# Designing a minibinder against a MarR family transcriptional regulator

## Target and starting design

The target is a MarR family transcriptional regulator from Clostridiaceae; proteins of this family typically bind DNA and control transcription. The sequence used may be one domain of it.

Target sequence: MKDEYLNDINENLIEFTSLFHSKISKVFRKNIDGEYRCNKNQNRAIMIIGNHDGISPSTLGKYLDMRKGSLTTLIDSLVKKNLVVRDIDNNDRRRYLLSLSSEGKKYMEQEKEKFKEVIKELFDKLDEFEIKSFSENINNVVEIMKKV

The binder is a minibinder of 94 residues.

Starting design: MSDSEELKLTFDNLVTLFMLLFFLIDDLFDKIEGSEFAEIISEAEDEEDDEDVAEVIRLYLADKGLEEPFARAFMAVFQEVAEEIERERERERQ

Here is the predicted structure of the unmutated complex.
């Protein structure tokens, strides 16, 4: 039954979330605490915007799963910080596309470097076979997501 | 177009995935810790019992009606990474 598979997926997501928090998130929290200029939703937005060459607010909202009011407030805060810029959408001049400013790109790269160091330390606990297996499993999930 | 090497998930892709997951999951835990579930989650974490932590997450999401929104946000992280990989593959074909 389709509902049984959906329940299994949901339980796996919850278990993954618990393990991710205990093994990874707690390490990141300790290494990043007190020096943060952006909150967690702002950082998610920066990462998503930076991975696109112009993204609509509607599409960003879908990735963040945010309501329009909260999304507008979030975008305004990032523009005020000079991390995000709005440009008119050439395909629809009633809309804007979002991109990172040069400061926003620099910020995103600095945050990436912090994460890279923590991830390398975590994966040092795994042997080469385990790392390959992990990478292959992630790739399989990604390939399935292309269909959805 | 080279078919001799299949496109693989790069280390940069893994970093992006982990960063997006971290911000999503850490936001969830901030919300749990700011709710009536705060003491229960703290006890489960102190016991280092991942099953108990998972149960608290399950109860929290059900209580707040957030099961589906969280699952959507979680899947959207993987969709963003999948789209980035596809964009990289398209650039390599050109």
């Amino acid at each position: 039954m389709k509902d049984e598979y959906l329940n299994d997926i949901n339980e796996n997501l919850i278990e993954f979330t618990s393990l991710f928090h205990s093994k990874i998130s707690k390490v990141f929290r300790k290494n990043i605490d007190g020096e943060y200029r952006c909150n967690k939703n702002q950082n998610r937005a920066i990462m998503i915007i930076g991975n696109h060459d112009g993204i609509s607010p509607s599409t960003l909202g879908k990735y963040l799963d945010m309501r329009k009011g909260s999304l507008t407030t979030l975008i305004d805060s990032l523009v005020k910080k000079n991390l995000v810029v709005r440009d008119i959408d050439n395909n629809d001049r009633r809309r804007y596309l979002l991109s990172l400013s040069s400061e926003g790109k620099k910020y995103m790269e600095q945050e990436k470097e912090k994460f890279k160091e923590v991830i390398k330390e975590l994966f040092d606990k795994l042997d080469e076979f385990e790392i390959k297996s992990f990478s292959e499993n992630i790739n399989n999930v990604v390939e399935i997501m292309k269909k959805v | 177009m080279s078919d001799s090497e299949e496109l693989k998930l790069t280390f940069d892709n893994l970093v992006t995935l982990f960063m997006l997951l971290f911000f999503l999951i850490d936001d969830l835990f901030d919300k749990i810790e700011g709710s009536e579930f705060a003491e229960i989650i703290s006890e489960a974490e102190d016991e280092e019992d991942d099953e108990d932590v998972a149960e608290v997450i399950r109860l929290y999401l059900a209580d707040k009606g957030l099961e589906e929104p969280f699952a959507r946000a979680f899947m959207a992280v993987f969709q963003e990474v999948a789209e980035e990989i596809e964009r990289e593959r398209e650039r390599e074909r050109q």

Structures and outcomes alike are computed: every statement about binding is a prediction resting on a modelled interface, not a measurement. Whether any of these designs really binds is unknown.

The starting design sits mainly on target helices through its own helices 1, 3 and 4. On helix 1, binder Phe18 packs among target Phe20, Ile24, Ile119, Phe123 and Phe134, while binder Asp12 and Asp26 form salt bridges with target lysines and an arginine. On helix 3, binder Ile57 packs on target Ile14, Thr17 and Ser18. On helix 4, binder Phe74 packs on target Leu13 and Phe16, and binder Phe78 on target Val141. Each candidate below is compared with the parent sequence, the best design so far.

## 1. E33L and F74D

The first candidate carries E33L on helix 1 and F74D on helix 4. Together the edits are predicted to be damaging, so the parent sequence stays. Binder Phe74 packs on target Leu13 and Phe16; Asp74 keeps no steady contact. Residue 33 touches nothing steadily before or after. The whole pose also shifts, and binder Leu9 and Leu17 leave target Ile138. A likely reason is that a small charged side chain cannot replace an aromatic ring against apolar neighbours.

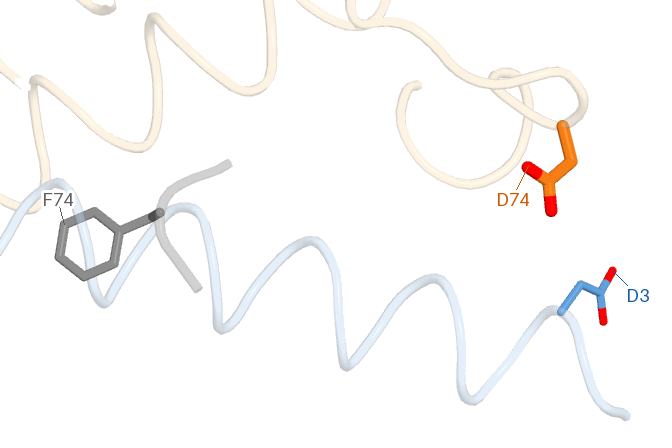
F74D, with the old side chain in gray, the new one in orange and target Asp3 in blue; the old binder is laid onto the new pose. Only one of the repeated predictions is pictured each time, with dashes for its possible hydrogen bonds; the text goes by what most predictions agree on, which may be fewer bonds.

## 2. F74Y and E80N

Both edits, F74Y and E80N, are on helix 4. This candidate is less likely to bind than the parent sequence, by the model, and is not carried forward. Tyr74 keeps the packing on target Leu13 and Phe16 and adds a hydrogen bond to target Thr17. Asn80 still packs on target Tyr63, and now on Ile48, but loses the hydrogen bond that Glu80 makes to target His52. That loss may outweigh the gain at 74, though the pair does not separate the two effects.

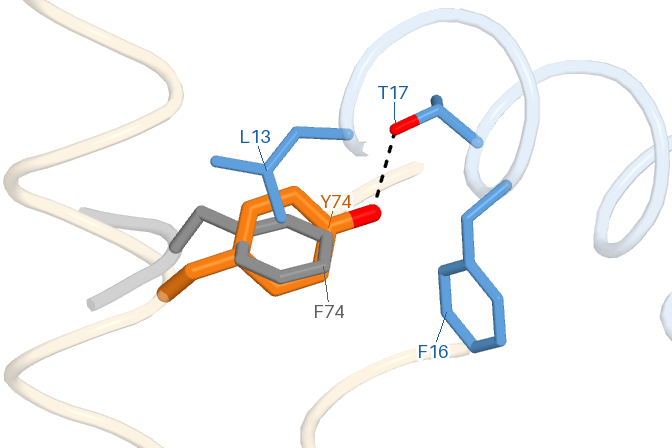
F74Y, shown with target Leu13, Phe16 and Thr17.

## 3. F74V and F78N

This candidate changes two helix 4 aromatics, with F74V and F78N. A large predicted loss follows, and the parent sequence is kept. In the parent, binder Phe74 covers target Leu13 and Phe16, and binder Phe78 packs on target Val141. For the candidate the model finds no trustworthy placement, so no new contacts can be read. The inference is that losing two aromatic rings at once strips away too much apolar surface; neither edit can be blamed alone.

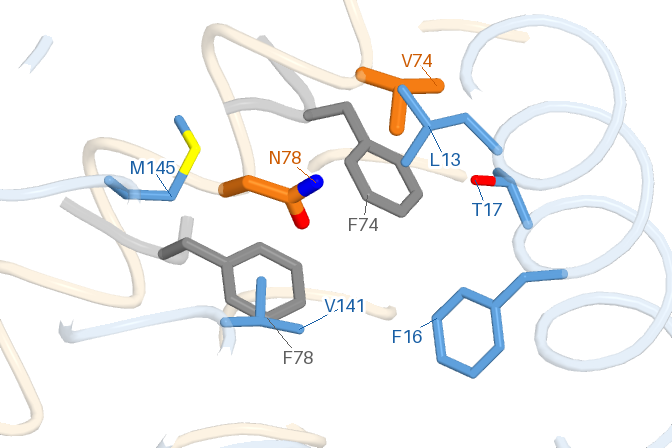
F74V and F78N, shown with target Leu13, Phe16, Thr17, Val141 and Met145.

## 4. V53I and A54V

Here two neighbours on helix 3 grow larger, through V53I and A54V. The pair is predicted to be advantageous and becomes the new parent sequence. Ile53 packs on target Ser18, as Val53 does. Val54 lightly meets target Ile14, Glu15 and Ser18, where Ala54 only grazes Ile14 and Ser18. Binder Thr16 meanwhile gives up its packing on target Met47. Slightly bulkier apolar side chains may fill this edge better, but the contacts change so little that they explain the gain only in part.

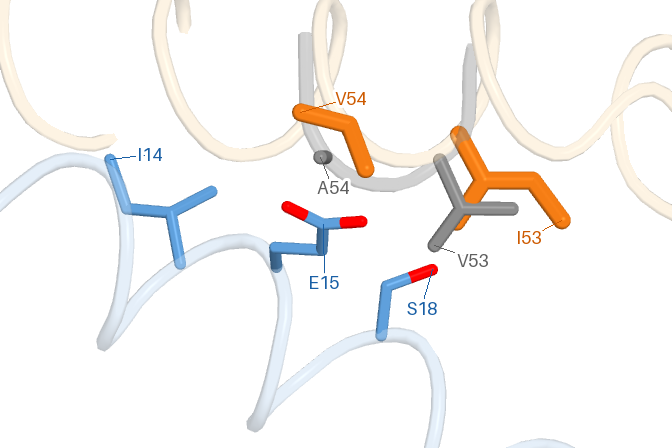
V53I and A54V, shown with target Ile14, Glu15 and Ser18.

## 5. F22D and F74Y

This candidate combines F22D on helix 1 with F74Y on helix 4. The edits are predicted to be tolerated: computed binding stays about level, and the parent sequence is retained. Phe22 packs broadly, on target Phe20, Ser25, Phe28, Arg29, Ile32 and Phe115. Asp22 keeps only Phe20 and Phe115 but adds a hydrogen bond to Ser25 and a salt bridge with Arg29. Tyr74 again keeps its packing and bonds to target Thr17. Elsewhere, binder Phe23 loses target Lys40 and Phe115. Charge pairing with Arg29 plausibly compensates for the lost apolar contact.

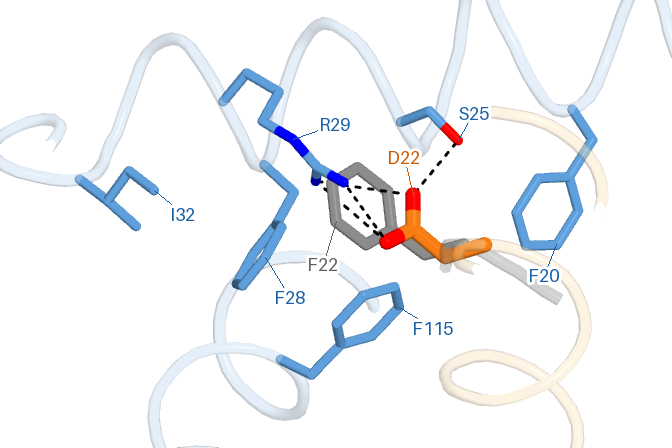
F22D, shown with target Phe20, Ser25, Phe28, Arg29, Ile32 and Phe115.

## 6. F22N, F23L, I53E and E86R

Four edits come together: F22N and F23L on helix 1, I53E on helix 3 and E86R on helix 4. Predicted affinity is lower, and the parent sequence stands. Asn22 bonds to target Ser25 but forms no salt bridge with Arg29. Leu23 still packs on target Asn43 and Arg44 but loses Lys40 and Phe115. Glu53 gains a salt bridge with target Lys26, which does not rescue the candidate. Glu86 pairs with target Lys146, whereas Arg86 scarcely meets it. Swapping a negative for a positive charge beside a lysine is one likely contributor among the four.

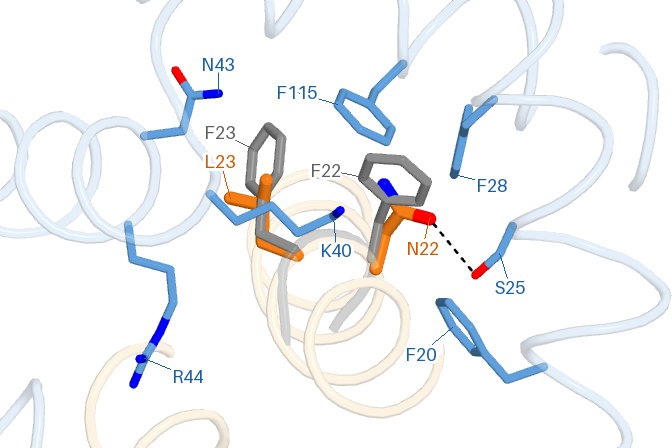
F22N and F23L, shown with target Phe20, Ser25, Phe28, Lys40, Asn43, Arg44 and Phe115.

## 7. L24R and F29L

L24R and F29L both fall on helix 1. The candidate is far less likely to bind, by the model, and the parent sequence is unchanged. Leu24 only brushes target Arg44, and Phe29 packs on target His21. With the edits, no reliable pose emerges, so the new side chains' contacts are unknown. Bringing an arginine close to target Arg44 would set like charges together, which may contribute; the share owed to F29L remains open.

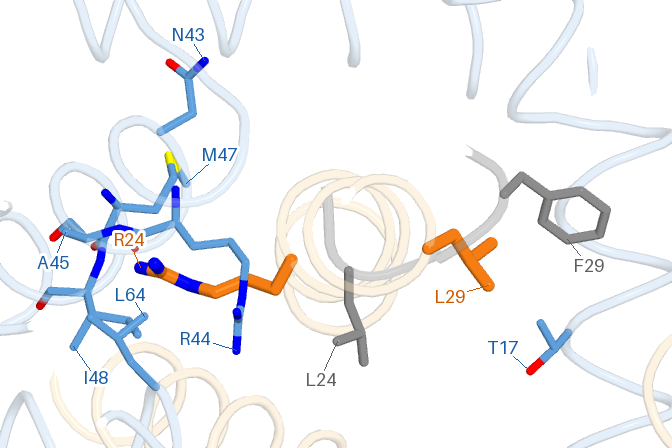
L24R and F29L, with the variant laid onto the earlier design's pose, shown with target Thr17, Asn43, Arg44, Ala45, Met47, Ile48 and Leu64.

## 8. F78R and I85N

This candidate places F78R and I85N on helix 4. Computed binding goes down sharply, and the edits are dropped. Phe78 packs on target Val141, and Ile85 lightly touches target Val142. The model again offers no dependable pose for the changed binder. Both edits put polar groups where apolar side chains face valines, a probable cause, though the two are not tested apart.

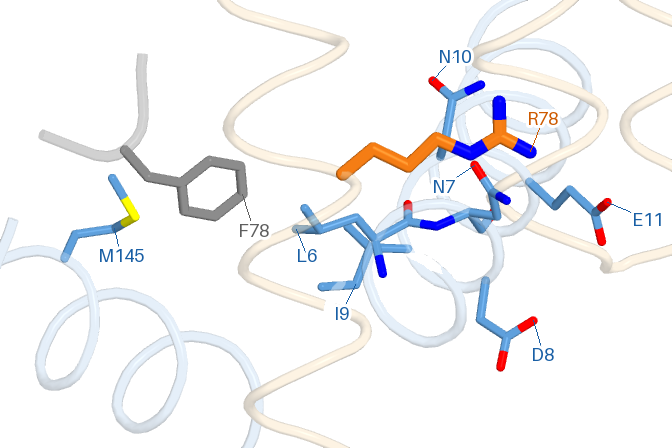
F78R, with the variant laid onto the earlier design's pose, shown with target Leu6, Asn7, Asp8, Ile9, Asn10, Glu11 and Met145.

## 9. M1S, L20Y, F22D and F74Y

F22D and F74Y return, joined by M1S in the leading loop and L20Y on helix 1. A predicted gain results, and all four edits enter the parent sequence. Leu20 packs on target Arg44 and Met47; Tyr20 packs on Met47 and Ile48 and forms a hydrogen bond to Asn51. Asp22 and Tyr74 make the same contacts as in candidate 5, which started from the same parent and came out level. The improvement therefore depends on adding M1S and L20Y. Since residue 1 has no steady contact, L20Y is the likelier source, its ring adding both surface and a polar group.

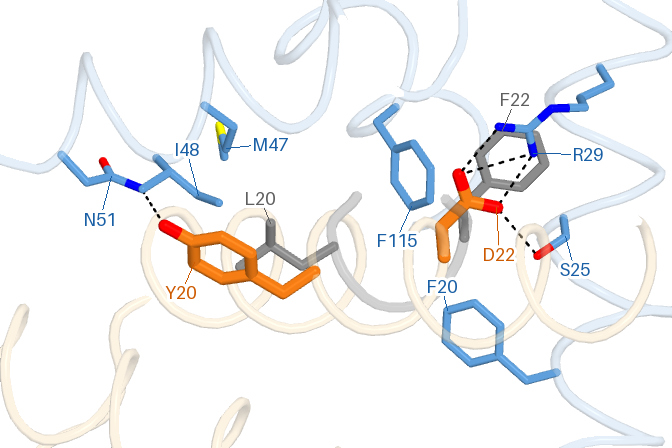
L20Y and F22D, shown with target Phe20, Ser25, Arg29, Met47, Ile48, Asn51 and Phe115.

## 10. E6P and E84L

The edits are E6P in the leading loop and E84L on helix 4. They are predicted to be advantageous and are carried forward. Glu84 barely reaches target Asn51, while Leu84 packs on it. Pro6 comes lightly against target Glu143, where Glu6 has no steady contact. Binder Phe23 loses target Asn43, and Asp26 no longer packs on Lys40. The firmer contact at Asn51 is a plausible source of the gain, but E6P cannot be excluded.

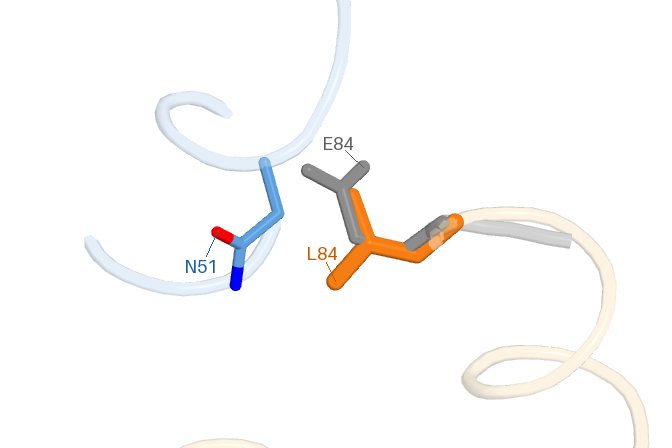
E84L, shown with target Asn51.

## 11. L9I and E45D

L9I lies in the leading loop and E45D on helix 2. Predicted affinity is essentially unchanged, so the parent sequence remains. Ile9 keeps the packing on target Ile138 and the backbone hydrogen bond to Asn139, and also packs on Asn139 and Val142. Asp45 keeps the hydrogen bond to target His21 and gains a salt bridge with Lys26. Both edits preserve the character of the side chain, which fits the level result; why the extra contacts bring no gain is unclear.

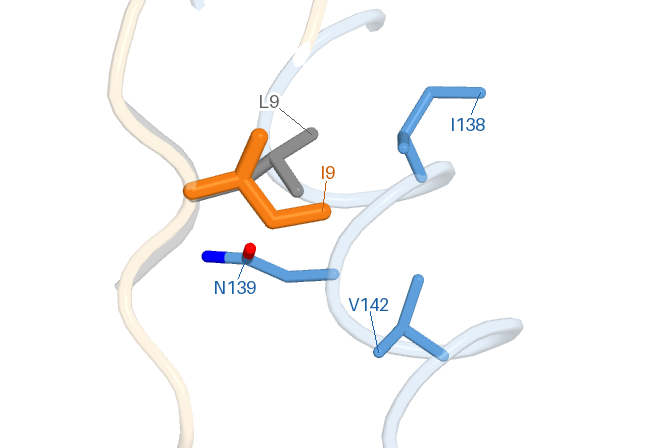
L9I, shown with target Ile138, Asn139 and Val142.

## 12. T16P and E80R

This candidate has T16P on helix 1 and E80R on helix 4. It is predicted to be damaging and is set aside. Glu80 hydrogen-bonds to target His52 and Tyr63 and packs on Tyr63; Arg80 merely skims Tyr63. Thr16 has only faint contact with target Asn51 and Lys112, and Pro16 has none that lasts. Binder Asp12 also loses its salt bridge with Lys112. The missing hydrogen bonds at 80 are a reasonable explanation, although T16P may share the blame.

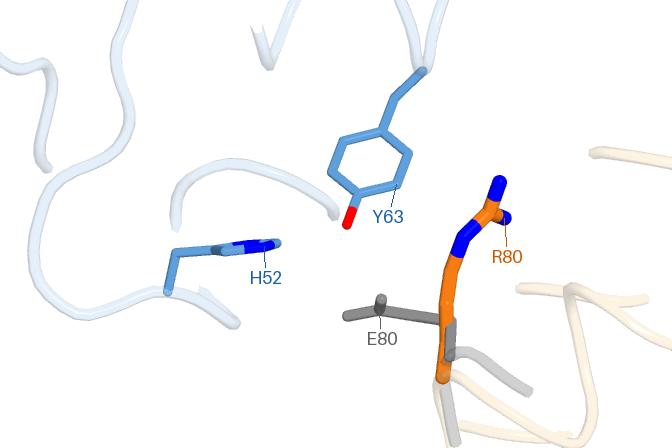
E80R, shown with target His52 and Tyr63.

## 13. D12L, F23R, Y74H and E83I

Helix 1 takes D12L and F23R, and helix 4 takes Y74H and E83I. The model predicts a severe loss, leaving the parent sequence in place. Asp12 forms salt bridges with target Lys112 and Lys116; Leu12 only grazes Lys116. Phe23 packs on target Arg44 and Met47, but Arg23 loses Met47 and sits near Arg44 with the same charge. His74 keeps Leu13 and the bond to Thr17 but not Phe16. Glu83 has little contact to lose. Poorer charge matching at 12 and 23 probably matters, but the four edits cannot be ranked.

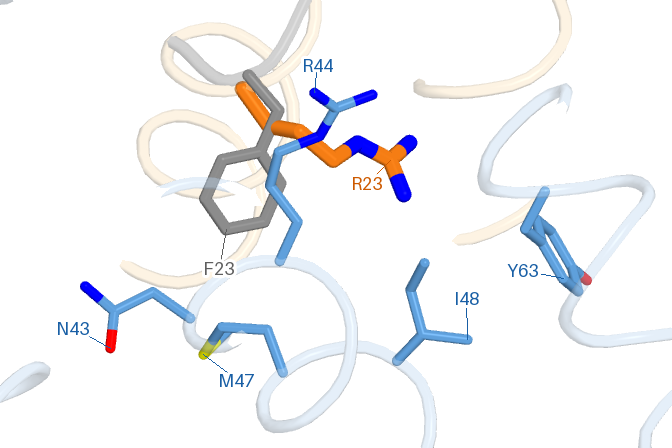
F23R, shown with target Asn43, Arg44, Met47, Ile48 and Tyr63.

## 14. L14V and F18V

L14V and F18V trim two apolar side chains on helix 1. The pair is predicted to be highly damaging, and neither edit is kept. Leu14 packs on target Phe123, while Phe18 sits among target Phe20, Ile24, Phe115, Ile119 and Phe134. No trustworthy pose is found for the candidate. Valine is smaller than either original residue, so the likely problem is an underfilled apolar pocket.

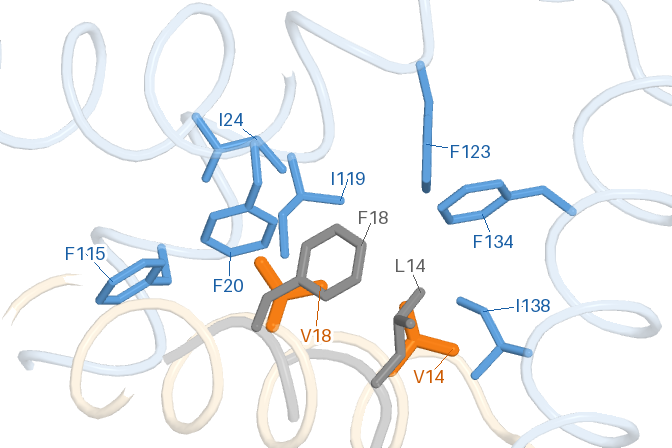
L14V and F18V, shown with target Phe20, Ile24, Phe115, Ile119, Phe123, Phe134 and Ile138.

## 15. L7I and E67L

L7I is in the leading loop and E67L on helix 4. Computed binding holds steady, and the parent sequence is not replaced. Ile7 retains the backbone hydrogen bonds to target Asn139 and Glu143 and the packing on Glu143 and Lys146, adding Val142. Leu67 gains only a faint touch on target Asn10 and Ile14. Leucine and isoleucine are alike in size and polarity, which suits the level result.

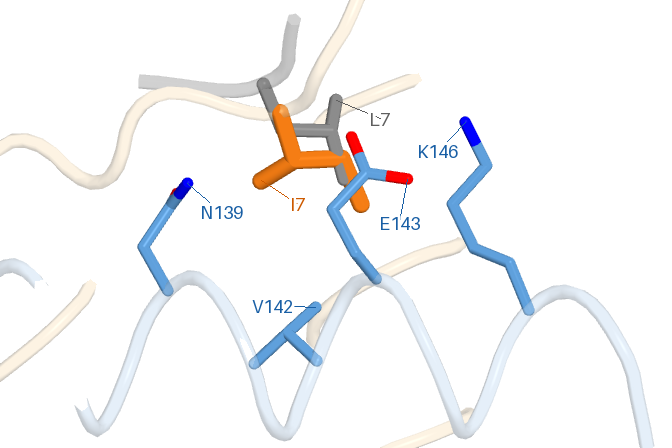
L7I, shown with target Asn139, Val142, Glu143 and Lys146.

## Best design

The best design is candidate 10, which carries M1S, E6P, L20Y, F22D, V53I, A54V, F74Y and E84L. Its predicted affinity is far higher than that of the starting design.

Final design: SSDSEPLKLTFDNLVTLFMYLDFLIDDLFDKIEGSEFAEIISEAEDEEDDEDIVEVIRLYLADKGLEEPFARAYMAVFQEVAELIERERERERQ

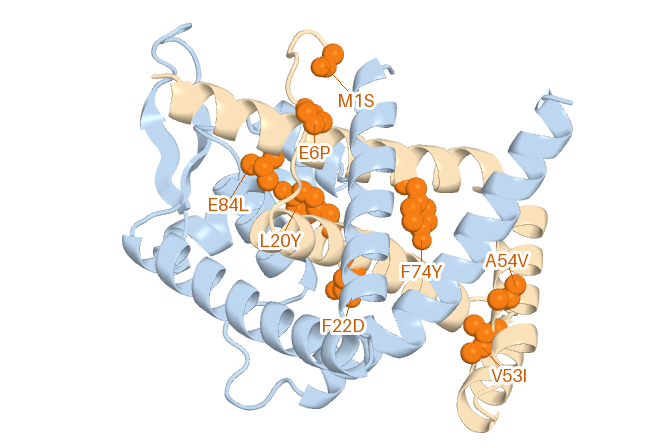
The whole final complex, with the target in pale blue, the binder in pale orange and the side chains that differ from the start as orange spheres.

## What this target wants from a binder

The predictions favor an apolar core on binder helices 1 and 4. Position 18 wants a large aromatic for the pocket around target Phe20, Ile119 and Phe134, and position 14 a leucine against Phe123. Position 78 wants phenylalanine near Val141; both polar replacements came with severe losses, always beside another edit. Position 74 accepts phenylalanine or tyrosine, whereas aspartate, valine and histidine appear only in losing candidates.

Around this core, polar groups should match the target. Aspartate at 12 suits Lys112 and Lys116, and aspartate at 22 is tolerated opposite Arg29. Glutamate at 80 serves His52 and Tyr63, and both replacements tried there accompany losses. Tyrosine at 20 and leucine at 84 probably help around Asn51, and modest apolar bulk at 53 and 54 suits the edge near Ser18.

What to avoid is positive charge facing the target's own: arginine at 23 or 24 near Arg44, or at 86 near Lys146. Each was tried only in company, so these remain cautions. Leucine-to-isoleucine swaps at 7 and 9 appear neutral.